Antibody edits against a Streptomyces helix-turn-helix protein

The starting design is an antibody Fv modelled against a helix-turn-helix domain-containing protein from Streptomyces. It sits across a largely helical surface, with heavy-chain CDR2 along one helix and light-chain CDR1 on a neighbouring turn and hydrophobic patch. Every structure, gain, loss and neutral result here is estimated by computation, not measured.

Target: MPQGDKRSRRPVGYVLEGTWPGAVLDDHHGARVAQEVAARLRKVVDANGWSMVEVARRTGIDRLTVTRVLAGEVWPDLLTIATLEKTLDVDLWPGREPGNPPR

Starting design: VH: QVQLVQSGAEVKKPGSSVKVSCKASGGSFKSNLFSWVRQAPGQGLEYLGEVLPSSGITNYNKKFKGRVTITADKSTSTAYMELSSLRSEDTAVYYCARDTDPKYPEEPAELYWGQGTMVTVSS VL: DVVMTQSPLSLPVTLGQPASISCRSSQSFQNIYGNYNLNWFQQRPGQSPRRLIYKASNRESGVPDRFSGSGSGTDFTLKISRVEAEDVGVYYCMQSGPESDTFGQGTKLEIK

Co-folded model of the target and the binder:
């Protein structure tokens, strides 16, 4: 199986089994953090019934960037995470140990 | 390399539906954004919507009031656009476009277009 | 909705001379990153569109360096430093905003 350069592999590229973001990942801390951010974001979006357009309006983040964060197709940066947390009033960052209970 | 091949021209009656396919080869299908754009004869470009195949998340131009459905089949690397309740003003060339998101920071972003599919809605 | 207005709609140019196309948005669409998702497309006669510029000023792979994009706020410009015969076609700007993508009306570039 072809394998890309690990430095540019997207978070979803670390899935071993299952469906992102609930999937089992390869042993990669950053990907596990991105997975937890995506899982928490999906939960708050679903709980509020927001479309990607509504999230973009509330946050000022491009709808495609929000879509890619949810899908594991981009590494969310600090600005993205901080803005999502502030504008959506939610804790997305799991700290040092992905899988810690969300708020 | 990256290629997009669309299904052939269609002639449809008002009130019916059309489903246009866009088969992708090369690159990473599920990580690319697939968009649909149309162009009526002698007119400009008009956005219809998009899908990200890895998630199935879509967005649609609200002008079409739910008449457009965009999907992706990861197993066949094919994106689809279905337009229902066809009207004569839907006569246009329908294009799919594939936006590659570079895997490495040094890679340029690229957008590829299908050859277009003529859909004619005759009265 | 963000409305994109291009000028001129018809642009006759002498070979080897510069060309400039303006695109104005009805409102700002700047994102939190400070970027404008403003694209420029070229459609040669009988062909599919081709992206030239993305994020207002970044040249797509394979696009000659005589094409450049600039602008901010609501005013954006595509420049061709020296027009060549192959540049004949229609040029569109497009913004990717929070709701949907919207195109300008198009500018037809012709050789005088």
């Amino acid at each position: 199986m072809p394998q890309g350069d690990k430095r540019s592999r997207r978070p979803v590229g670390y899935v071993l089994e299952g469906t992102w973001p609930g999937a089992v990942l390869d042993d990669h801390h950053g990907a596990r953090v991105a997975q937890e951010v995506a899982a928490r974001l999906r939960k708050v979006v679903d709980a509020n019934g927001w479309s990607m357009v509504e999230v973009a309006r509330r946050t000022g983040i491009d709808r495609l960037t929000v879509t890619r964060v949810l899908a594991g197709e981009v590494w969310p940066d600090l600005l993205t995470i901080a803005t999502l947390e502030k504008t959506l009033d939610v804790d997305l960052w799991p700290g040092r140990e992905p899988g810690n209970p969300p708020r | 390399q990256v290629q997009l091949v669309q299904s052939g021209a269609e002639v449809k009656k008002p009130g019916s539906s059309v489903k246009v396919s866009c088969k992708a080869s090369g690159g990473s299908f599920k990580s690319n954004l697939f968009s649909w754009v149309r162009q009526a004869p002698g007119q400009g470009l008009e956005y219809l919507g998009e899908v990200l195949p890895s998630s199935g998340i879509t967005n649609y131009n609200k002008k079409f009031k739910g008449r457009v459905t965009i999907t992706a089949d990861k197993s066949t690397s094919t994106a689809y656009m279905e337009l229902s309740s066809l009207r004569s003003e839907d006569t246009a060339v329908y294009y799919c476009a594939r936006d590659t998101d570079p895997k490495y920071p040094e890679e340029p972003a690229e957008l590829y277009w299908g050859q277009g599919t003529m859909v004619t809605v005759s009265s | 909705d963000v409305v994109m207005t291009q000028s001129p709609l018809s642009l006759p140019v002498t070979l080897g001379q510069p060309a400039s196309i303006s695109c104005r948005s009805s409102q700002s669409f700047q994102n939190i990153y400070g970027n404008y998702n403003l694209n420029w497309f070229q459609q040669r006669p009988g062909q599919s569109p081709r992206r030239l510029i993305y994020k207002a000023s970044n040249r797509e792979s394979g696009v000659p360096d005589r094409f450049s994009g600039s602008g901010s706020g609501t005013d954006f410009t595509l420049k061709i430093s020296r027009v060549e015969a192959e540049d004949v076609g229609v040029y569109y700007c497009m913004q990717s905003g929070p709701e949907s993508d919207t195109f300008g009306q198009g500018t037809k570039l012709e050789i005088k």

Numbering is sequential along each chain. Target Arg63 is held between heavy-chain Glu50 and light-chain Asp101, while target Asp62 and Glu73 accept hydrogen bonds from the light and heavy chains respectively. This design begins as the current lead, against which edits are made and judged.

Heavy-chain Tyr104Lys with light-chain Pro98Tyr is predicted to diminish binding. The lysine loses the tyrosine's packing and hydrogen bond to target Asp5, and light-chain position 98 trades target Ala56 for Arg57. The pose shifts, separating light-chain Asn31 from target Asp62. Either edit could be responsible.

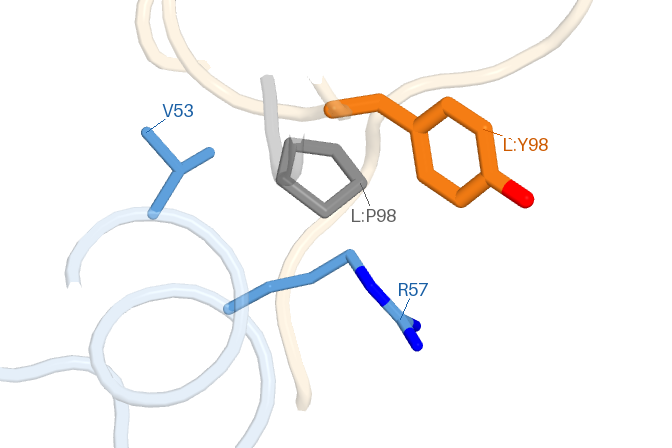
Light-chain Pro98Tyr near target Val53 and Arg57, with the old side chain gray, the new orange and the target blue. In every panel, a dashed line is a polar contact in that particular model; only those that persist from model to model count as bonds in the text.

With light-chain Ile32Glu, predicted affinity falls sharply, and no reliable pose emerges. The isoleucine nestles against target Gly60, Ile61, Leu79 and Thr83, a largely nonpolar patch that probably cannot compensate a carboxylate for losing its water.

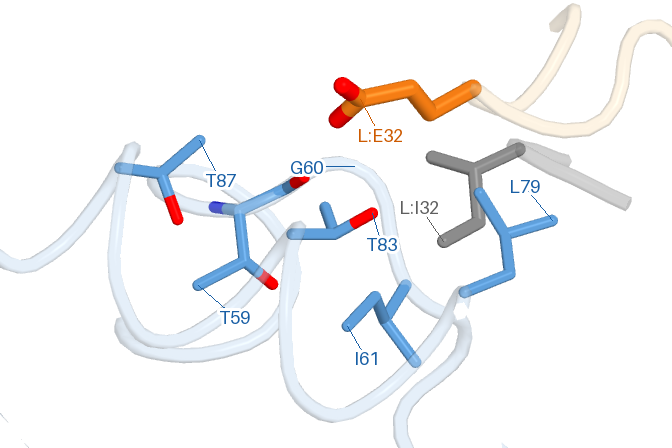
Light-chain Ile32Glu with target Ile61, Leu79 and Thr83.

Light-chain Ile32Trp plus Tyr33Met is predicted to be strongly deleterious, leaving the pose uncertain. Tryptophan may be too bulky for that patch, and methionine cannot reproduce the tyrosine hydroxyl's hydrogen bond to target Thr80.

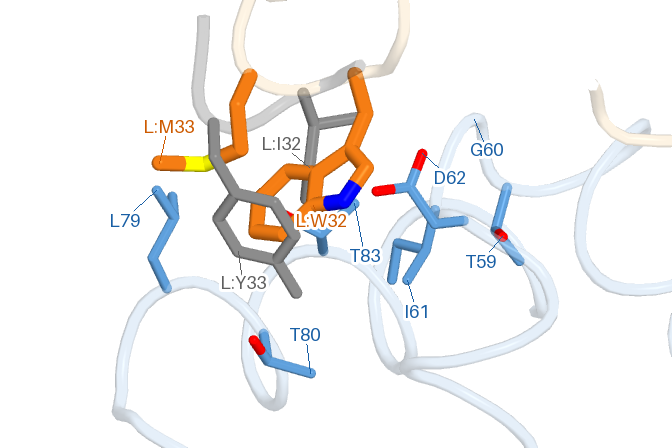
Light-chain Ile32Trp and Tyr33Met with target Ile61, Leu79 and Thr80.

Heavy-chain Leu52Ile with light-chain Asn31Gly is predicted to diminish binding greatly. The leucine rests on target Thr67 and Arg68, and the asparagine hydrogen-bonds to target Asp62. Glycine removes that amide and may loosen the loop, though there is no dependable pose to inspect.

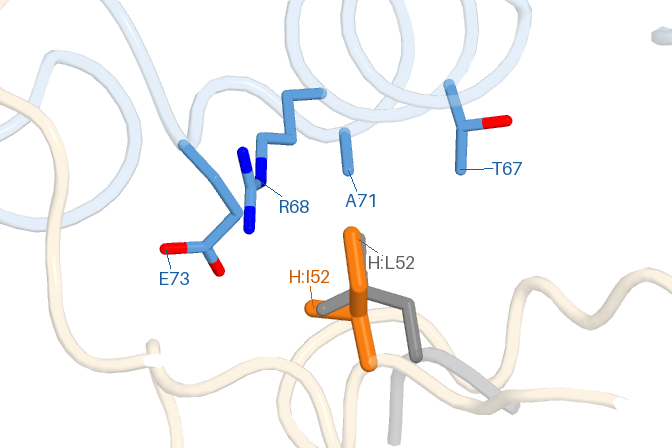
Heavy-chain Leu52Ile with target Thr67 and Arg68.

For heavy-chain Glu50Gln plus Ile57Asn, predicted affinity falls steeply, again without a trustworthy pose. Glutamine lacks the charge that pairs with target Arg63, while polar asparagine probably suits target Met52, Thr67 and Leu70 less well than isoleucine does.

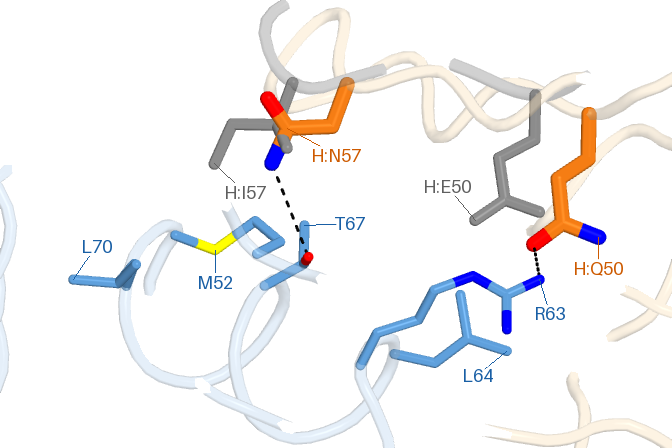
Heavy-chain Glu50Gln and Ile57Asn with target Met52, Arg63 and Leu70.

Heavy-chain Lys103Leu with light-chain Glu99Asp is predicted to boost binding. Where the lysine only grazes target Ser8 and Arg10, leucine lies against both and makes a backbone hydrogen bond to target Trp75. Removing a positive charge beside arginine plausibly helps. The shorter light-chain acid exchanges target Val53 and Arg57 for a backbone hydrogen bond to Arg63. Heavy-chain Asp99 also gains a salt bridge to target Arg68, and light-chain Tyr33 a hydrogen bond to target Asp77. Both edits enter the current lead, their separate contributions unknown.

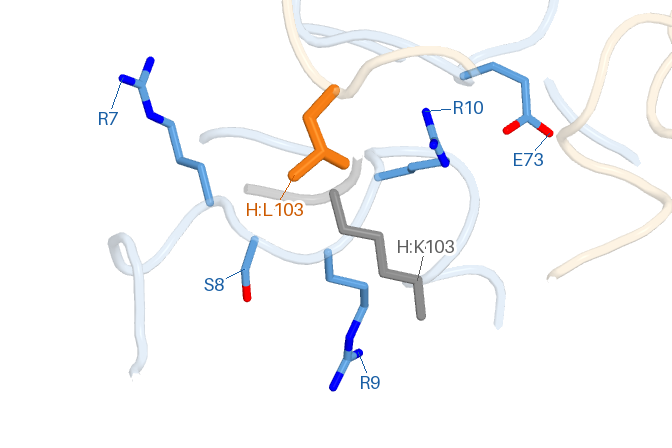
Heavy-chain Lys103Leu with target Ser8 and Arg10.

Light-chain Asp99Glu plus Ser100Pro is predicted to be highly deleterious. The restored glutamate touches target Val53 but loses the backbone bond to Arg63, and proline drops the serine's faint contact with that arginine. Light-chain Tyr33 also leaves target Asp77.

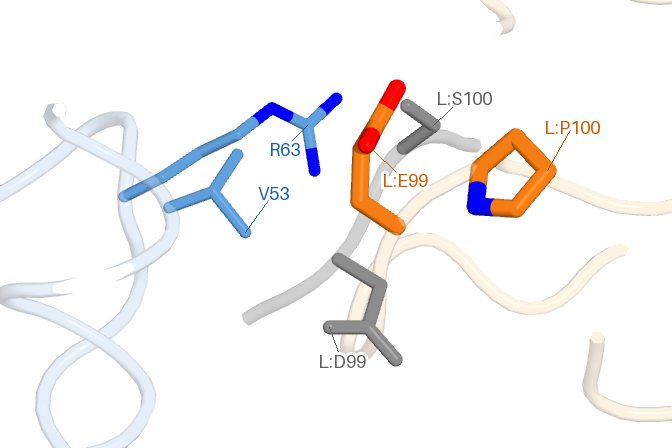
Light-chain Asp99Glu and Ser100Pro with target Val53 and Arg63.

With heavy-chain Lys30Ser and Leu52Ile, predicted affinity rises, and this design becomes the current lead. Position 30 gives up a marginal contact with target Glu73, while position 52 swaps target Arg68 for Ala71. Heavy-chain Asn59 gains a hydrogen bond to target Thr67. Since isoleucine is tolerated here, light-chain Asn31Gly looks the likelier cause of the earlier paired loss.

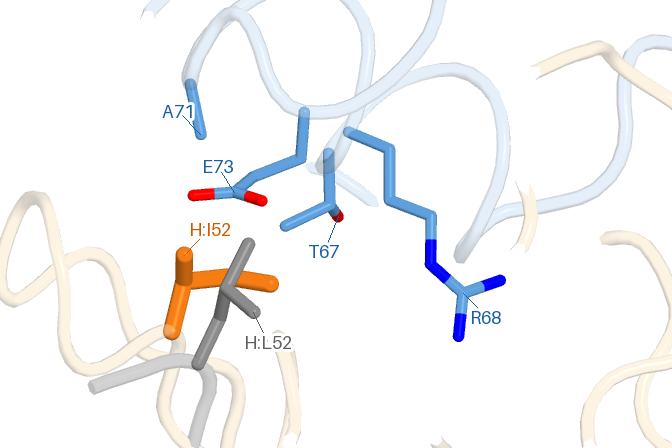
Heavy-chain Leu52Ile with target Thr67, Ala71 and Glu73.

Light-chain Asn37Lys is predicted to be neutral and is not kept. The asparagine only brushes target Asp62, whereas lysine forms a salt bridge with it. The cost of desolvating and ordering lysine may cancel the attraction.

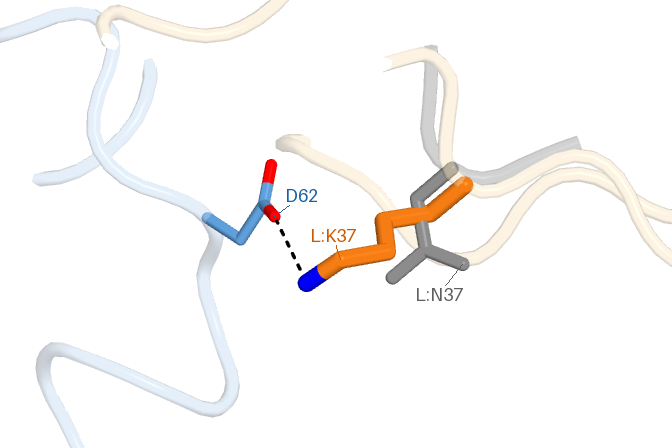
Light-chain Asn37Lys with target Asp62.

Heavy-chain Asn32Arg with light-chain Asn31Ser is predicted to diminish binding severely. The arginine replaces packing against target Glu73 with a positive charge near target Arg10, and the shorter serine loses the hydrogen bond to target Asp62. Both changes could contribute.

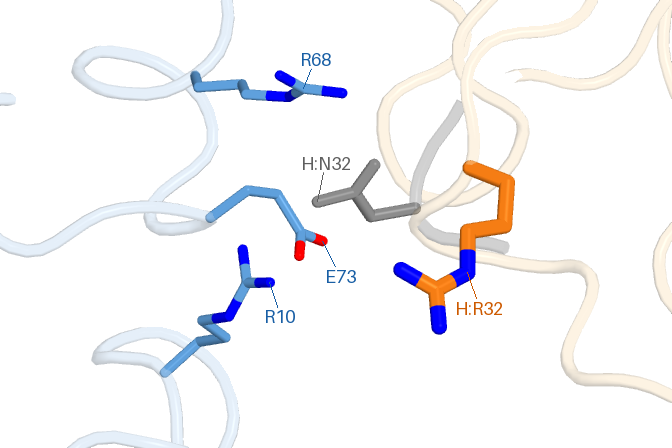
Heavy-chain Asn32Arg with target Arg10, Arg68 and Glu73.

With heavy-chain Glu106Gly, predicted affinity falls. The glutamate sits near the like-charged target Asp62 and glycine makes no lasting contact, so local contacts do not explain this. A floppier CDR3 might, as heavy-chain Pro102 loses its backbone hydrogen bond to target Arg10.

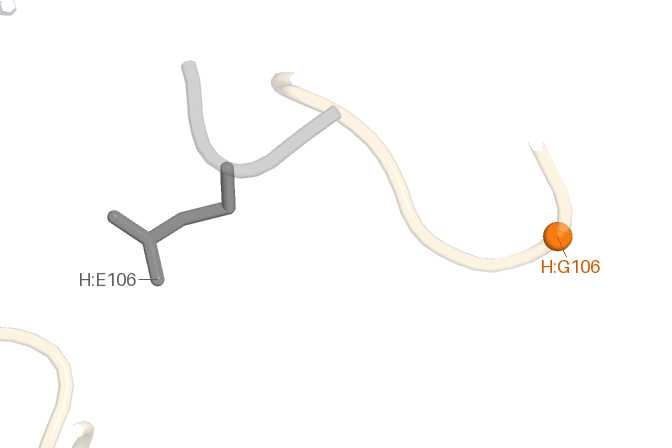
Heavy-chain Glu106Gly, with no target residue near enough to draw.

Heavy-chain Ile52Leu is predicted to be beneficial and joins the current lead. Leucine keeps target Thr67 and Glu73 while releasing Ala71. Heavy-chain Ser31 regains its hydrogen bond to target Glu73, and heavy-chain Leu33 meets target Leu64, suggesting that leucine seats its neighbours better. This reversal also points to heavy-chain Lys30Ser as the source of the earlier gain, though its direct contacts do not show why.

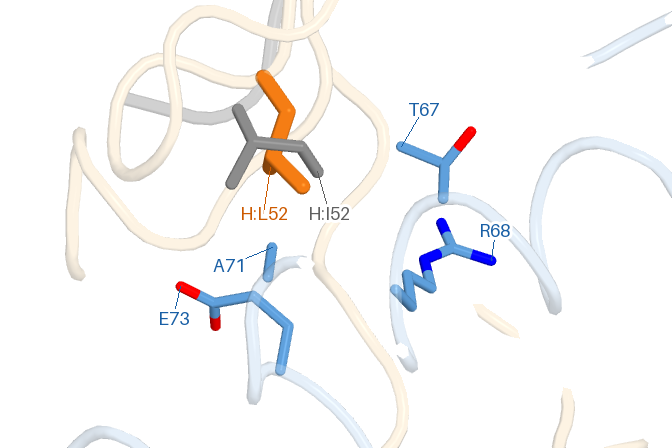
Heavy-chain Ile52Leu with target Thr67, Ala71 and Glu73.

Heavy-chain Asp99Met with light-chain Ile32Val is predicted to be deleterious. Valine retains the isoleucine's partners, whereas methionine forfeits the salt bridge to target Arg68. The lost charge is the likelier cause, although neither edit is tested alone.

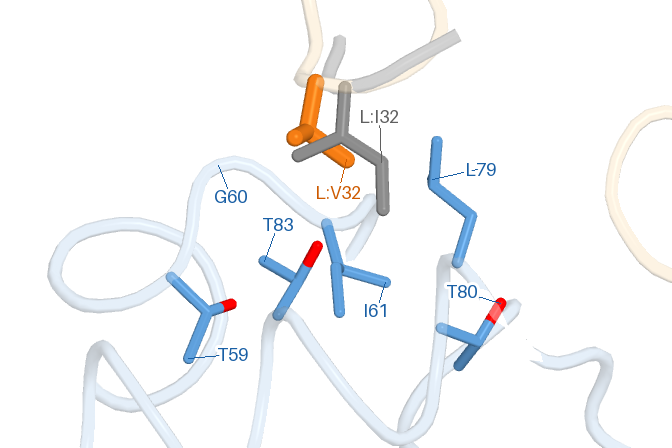
Light-chain Ile32Val with target Ile61, Leu79 and Thr83.

For heavy-chain Ser54Thr plus light-chain Asn31His, predicted affinity falls a long way, and the pose is unresolved. The original residues hydrogen-bond to target Glu73 and Asp62 respectively. Both replacements can donate hydrogen bonds, so added bulk or altered geometry may be the problem.

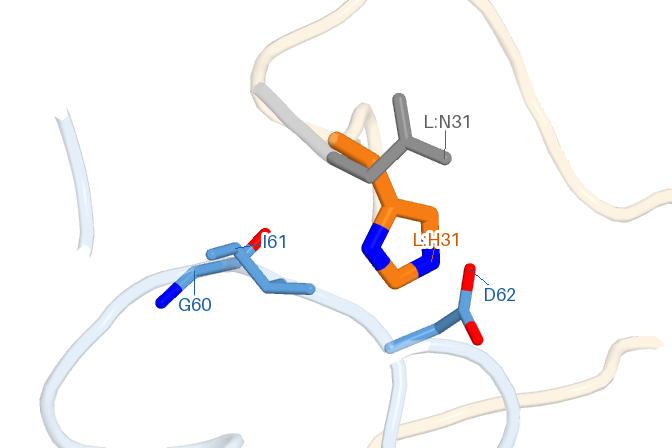
Light-chain Asn31His with target Gly60, Ile61 and Asp62.

Heavy-chain Ser54Ala is predicted to diminish binding greatly. Alanine still touches target Glu73 but cannot hydrogen-bond to it. Since only a hydroxyl is removed, that bond appears to matter a great deal.

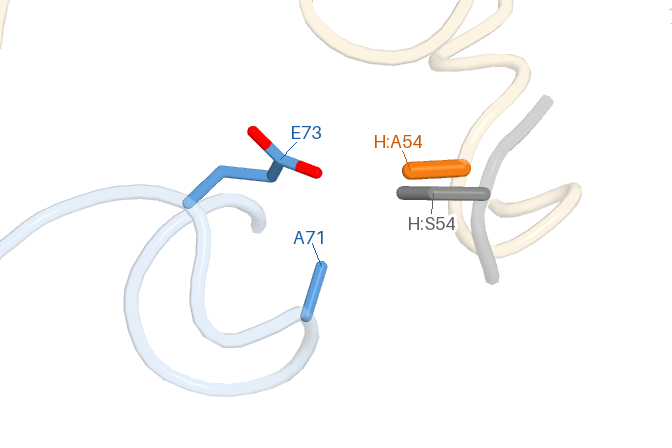
Heavy-chain Ser54Ala with target Ala71 and Glu73.

Heavy-chain Ser55Arg is predicted to be strongly deleterious. Arginine keeps the serine's contact with target Ala71 and adds a hydrogen bond to the target's Leu70 backbone, but it approaches target Arg42, and heavy-chain Ile57 loses target Met52 and Leu70. Repulsion and lost packing probably outweigh the new bond.

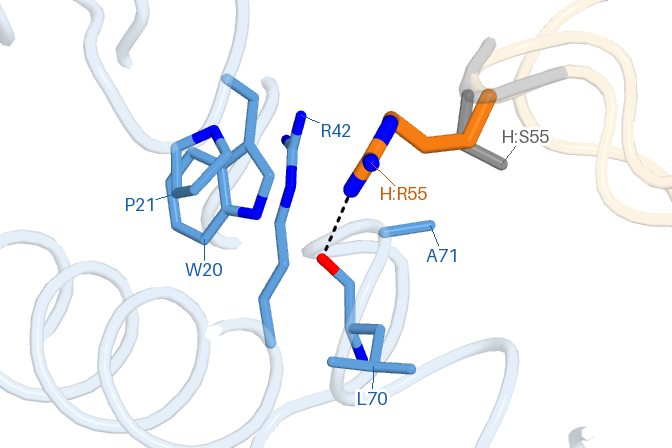
Heavy-chain Ser55Arg with target Arg42, Leu70 and Ala71.

With heavy-chain Glu50Val and Leu52Tyr, predicted affinity falls sharply. Tyrosine spreads onto target Leu64, Arg68 and Ala71, but valine abandons the salt bridge to target Arg63. The pose shifts and heavy-chain Ser31 loses its bond to target Glu73. Lost charge, added bulk or both may be responsible.

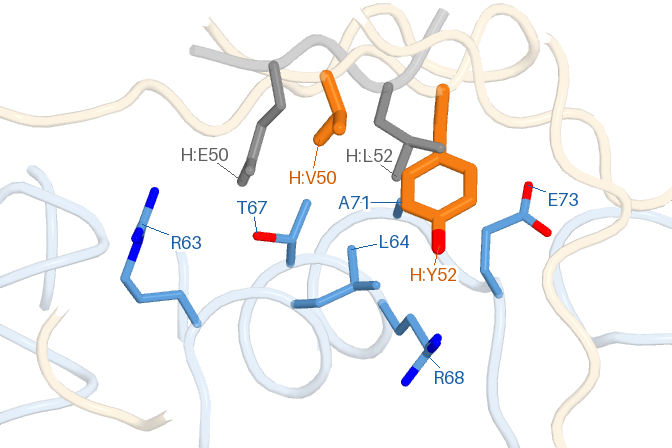
Heavy-chain Glu50Val and Leu52Tyr with target Arg63, Leu64, Thr67 and Glu73.

Light-chain Ser100Pro is predicted to diminish binding severely. Serine only skims target Val53 and Arg63, and proline makes no stable contact, so the effect is probably indirect. Proline may distort CDR3, and light-chain Tyr33 again loses target Asp77. This edit could also account for the loss seen when it is paired with light-chain Asp99Glu.

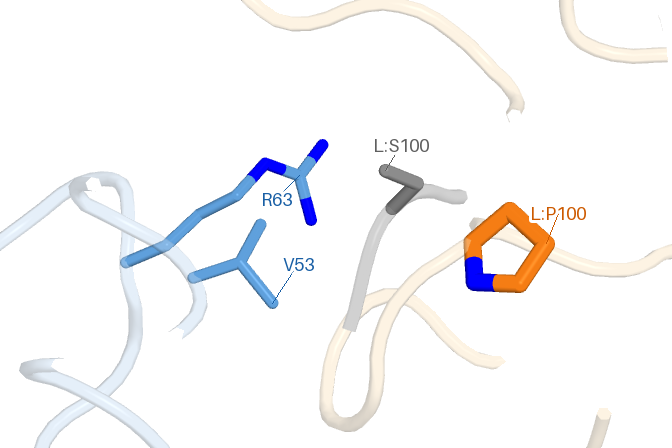
Light-chain Ser100Pro with target Val53 and Arg63.

The best design overall carries heavy-chain Lys30Ser and Lys103Leu with light-chain Glu99Asp. Its predicted binding is far better than the start's, and its interface is modelled confidently, with light-chain Asp99 now also forming a salt bridge to target Arg57.

Final design: VH: QVQLVQSGAEVKKPGSSVKVSCKASGGSFSSNLFSWVRQAPGQGLEYLGEVLPSSGITNYNKKFKGRVTITADKSTSTAYMELSSLRSEDTAVYYCARDTDPLYPEEPAELYWGQGTMVTVSS VL: DVVMTQSPLSLPVTLGQPASISCRSSQSFQNIYGNYNLNWFQQRPGQSPRRLIYKASNRESGVPDRFSGSGSGTDFTLKISRVEAEDVGVYYCMQSGPDSDTFGQGTKLEIK

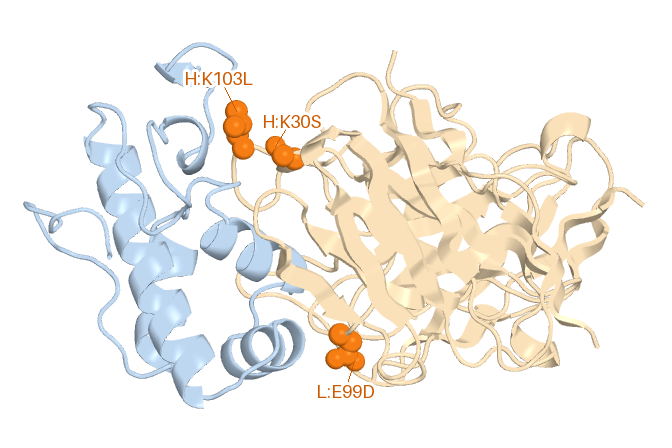
The final complex, target pale blue and binder pale orange, with side chains that differ from the start as orange spheres.

The predictions favor acids facing the target's arginines: heavy-chain Glu50 and light-chain Asp101 at Arg63, heavy-chain Asp99 and Asp101 at Arg68, and light-chain Asp99 at Arg57. For the target's acids they favor compact hydrogen-bond donors, especially heavy-chain Ser54 at Glu73 and probably light-chain Asn31 at Asp62. Medium-sized aliphatic side chains supply the packing at heavy-chain Leu52, Ile57 and Leu103 and light-chain Ile32, while light-chain Tyr33 combines packing with hydrogen bonds to target Asp77 and Thr80. Serine is preferred to lysine at heavy-chain position 30.

They disfavor positive charge near target Arg10 or Arg42, an acid or possibly a large ring at light-chain position 32, proline at light-chain position 100 and glycine at heavy-chain position 106. An added contact does not necessarily raise predicted affinity, particularly when it displaces existing ones.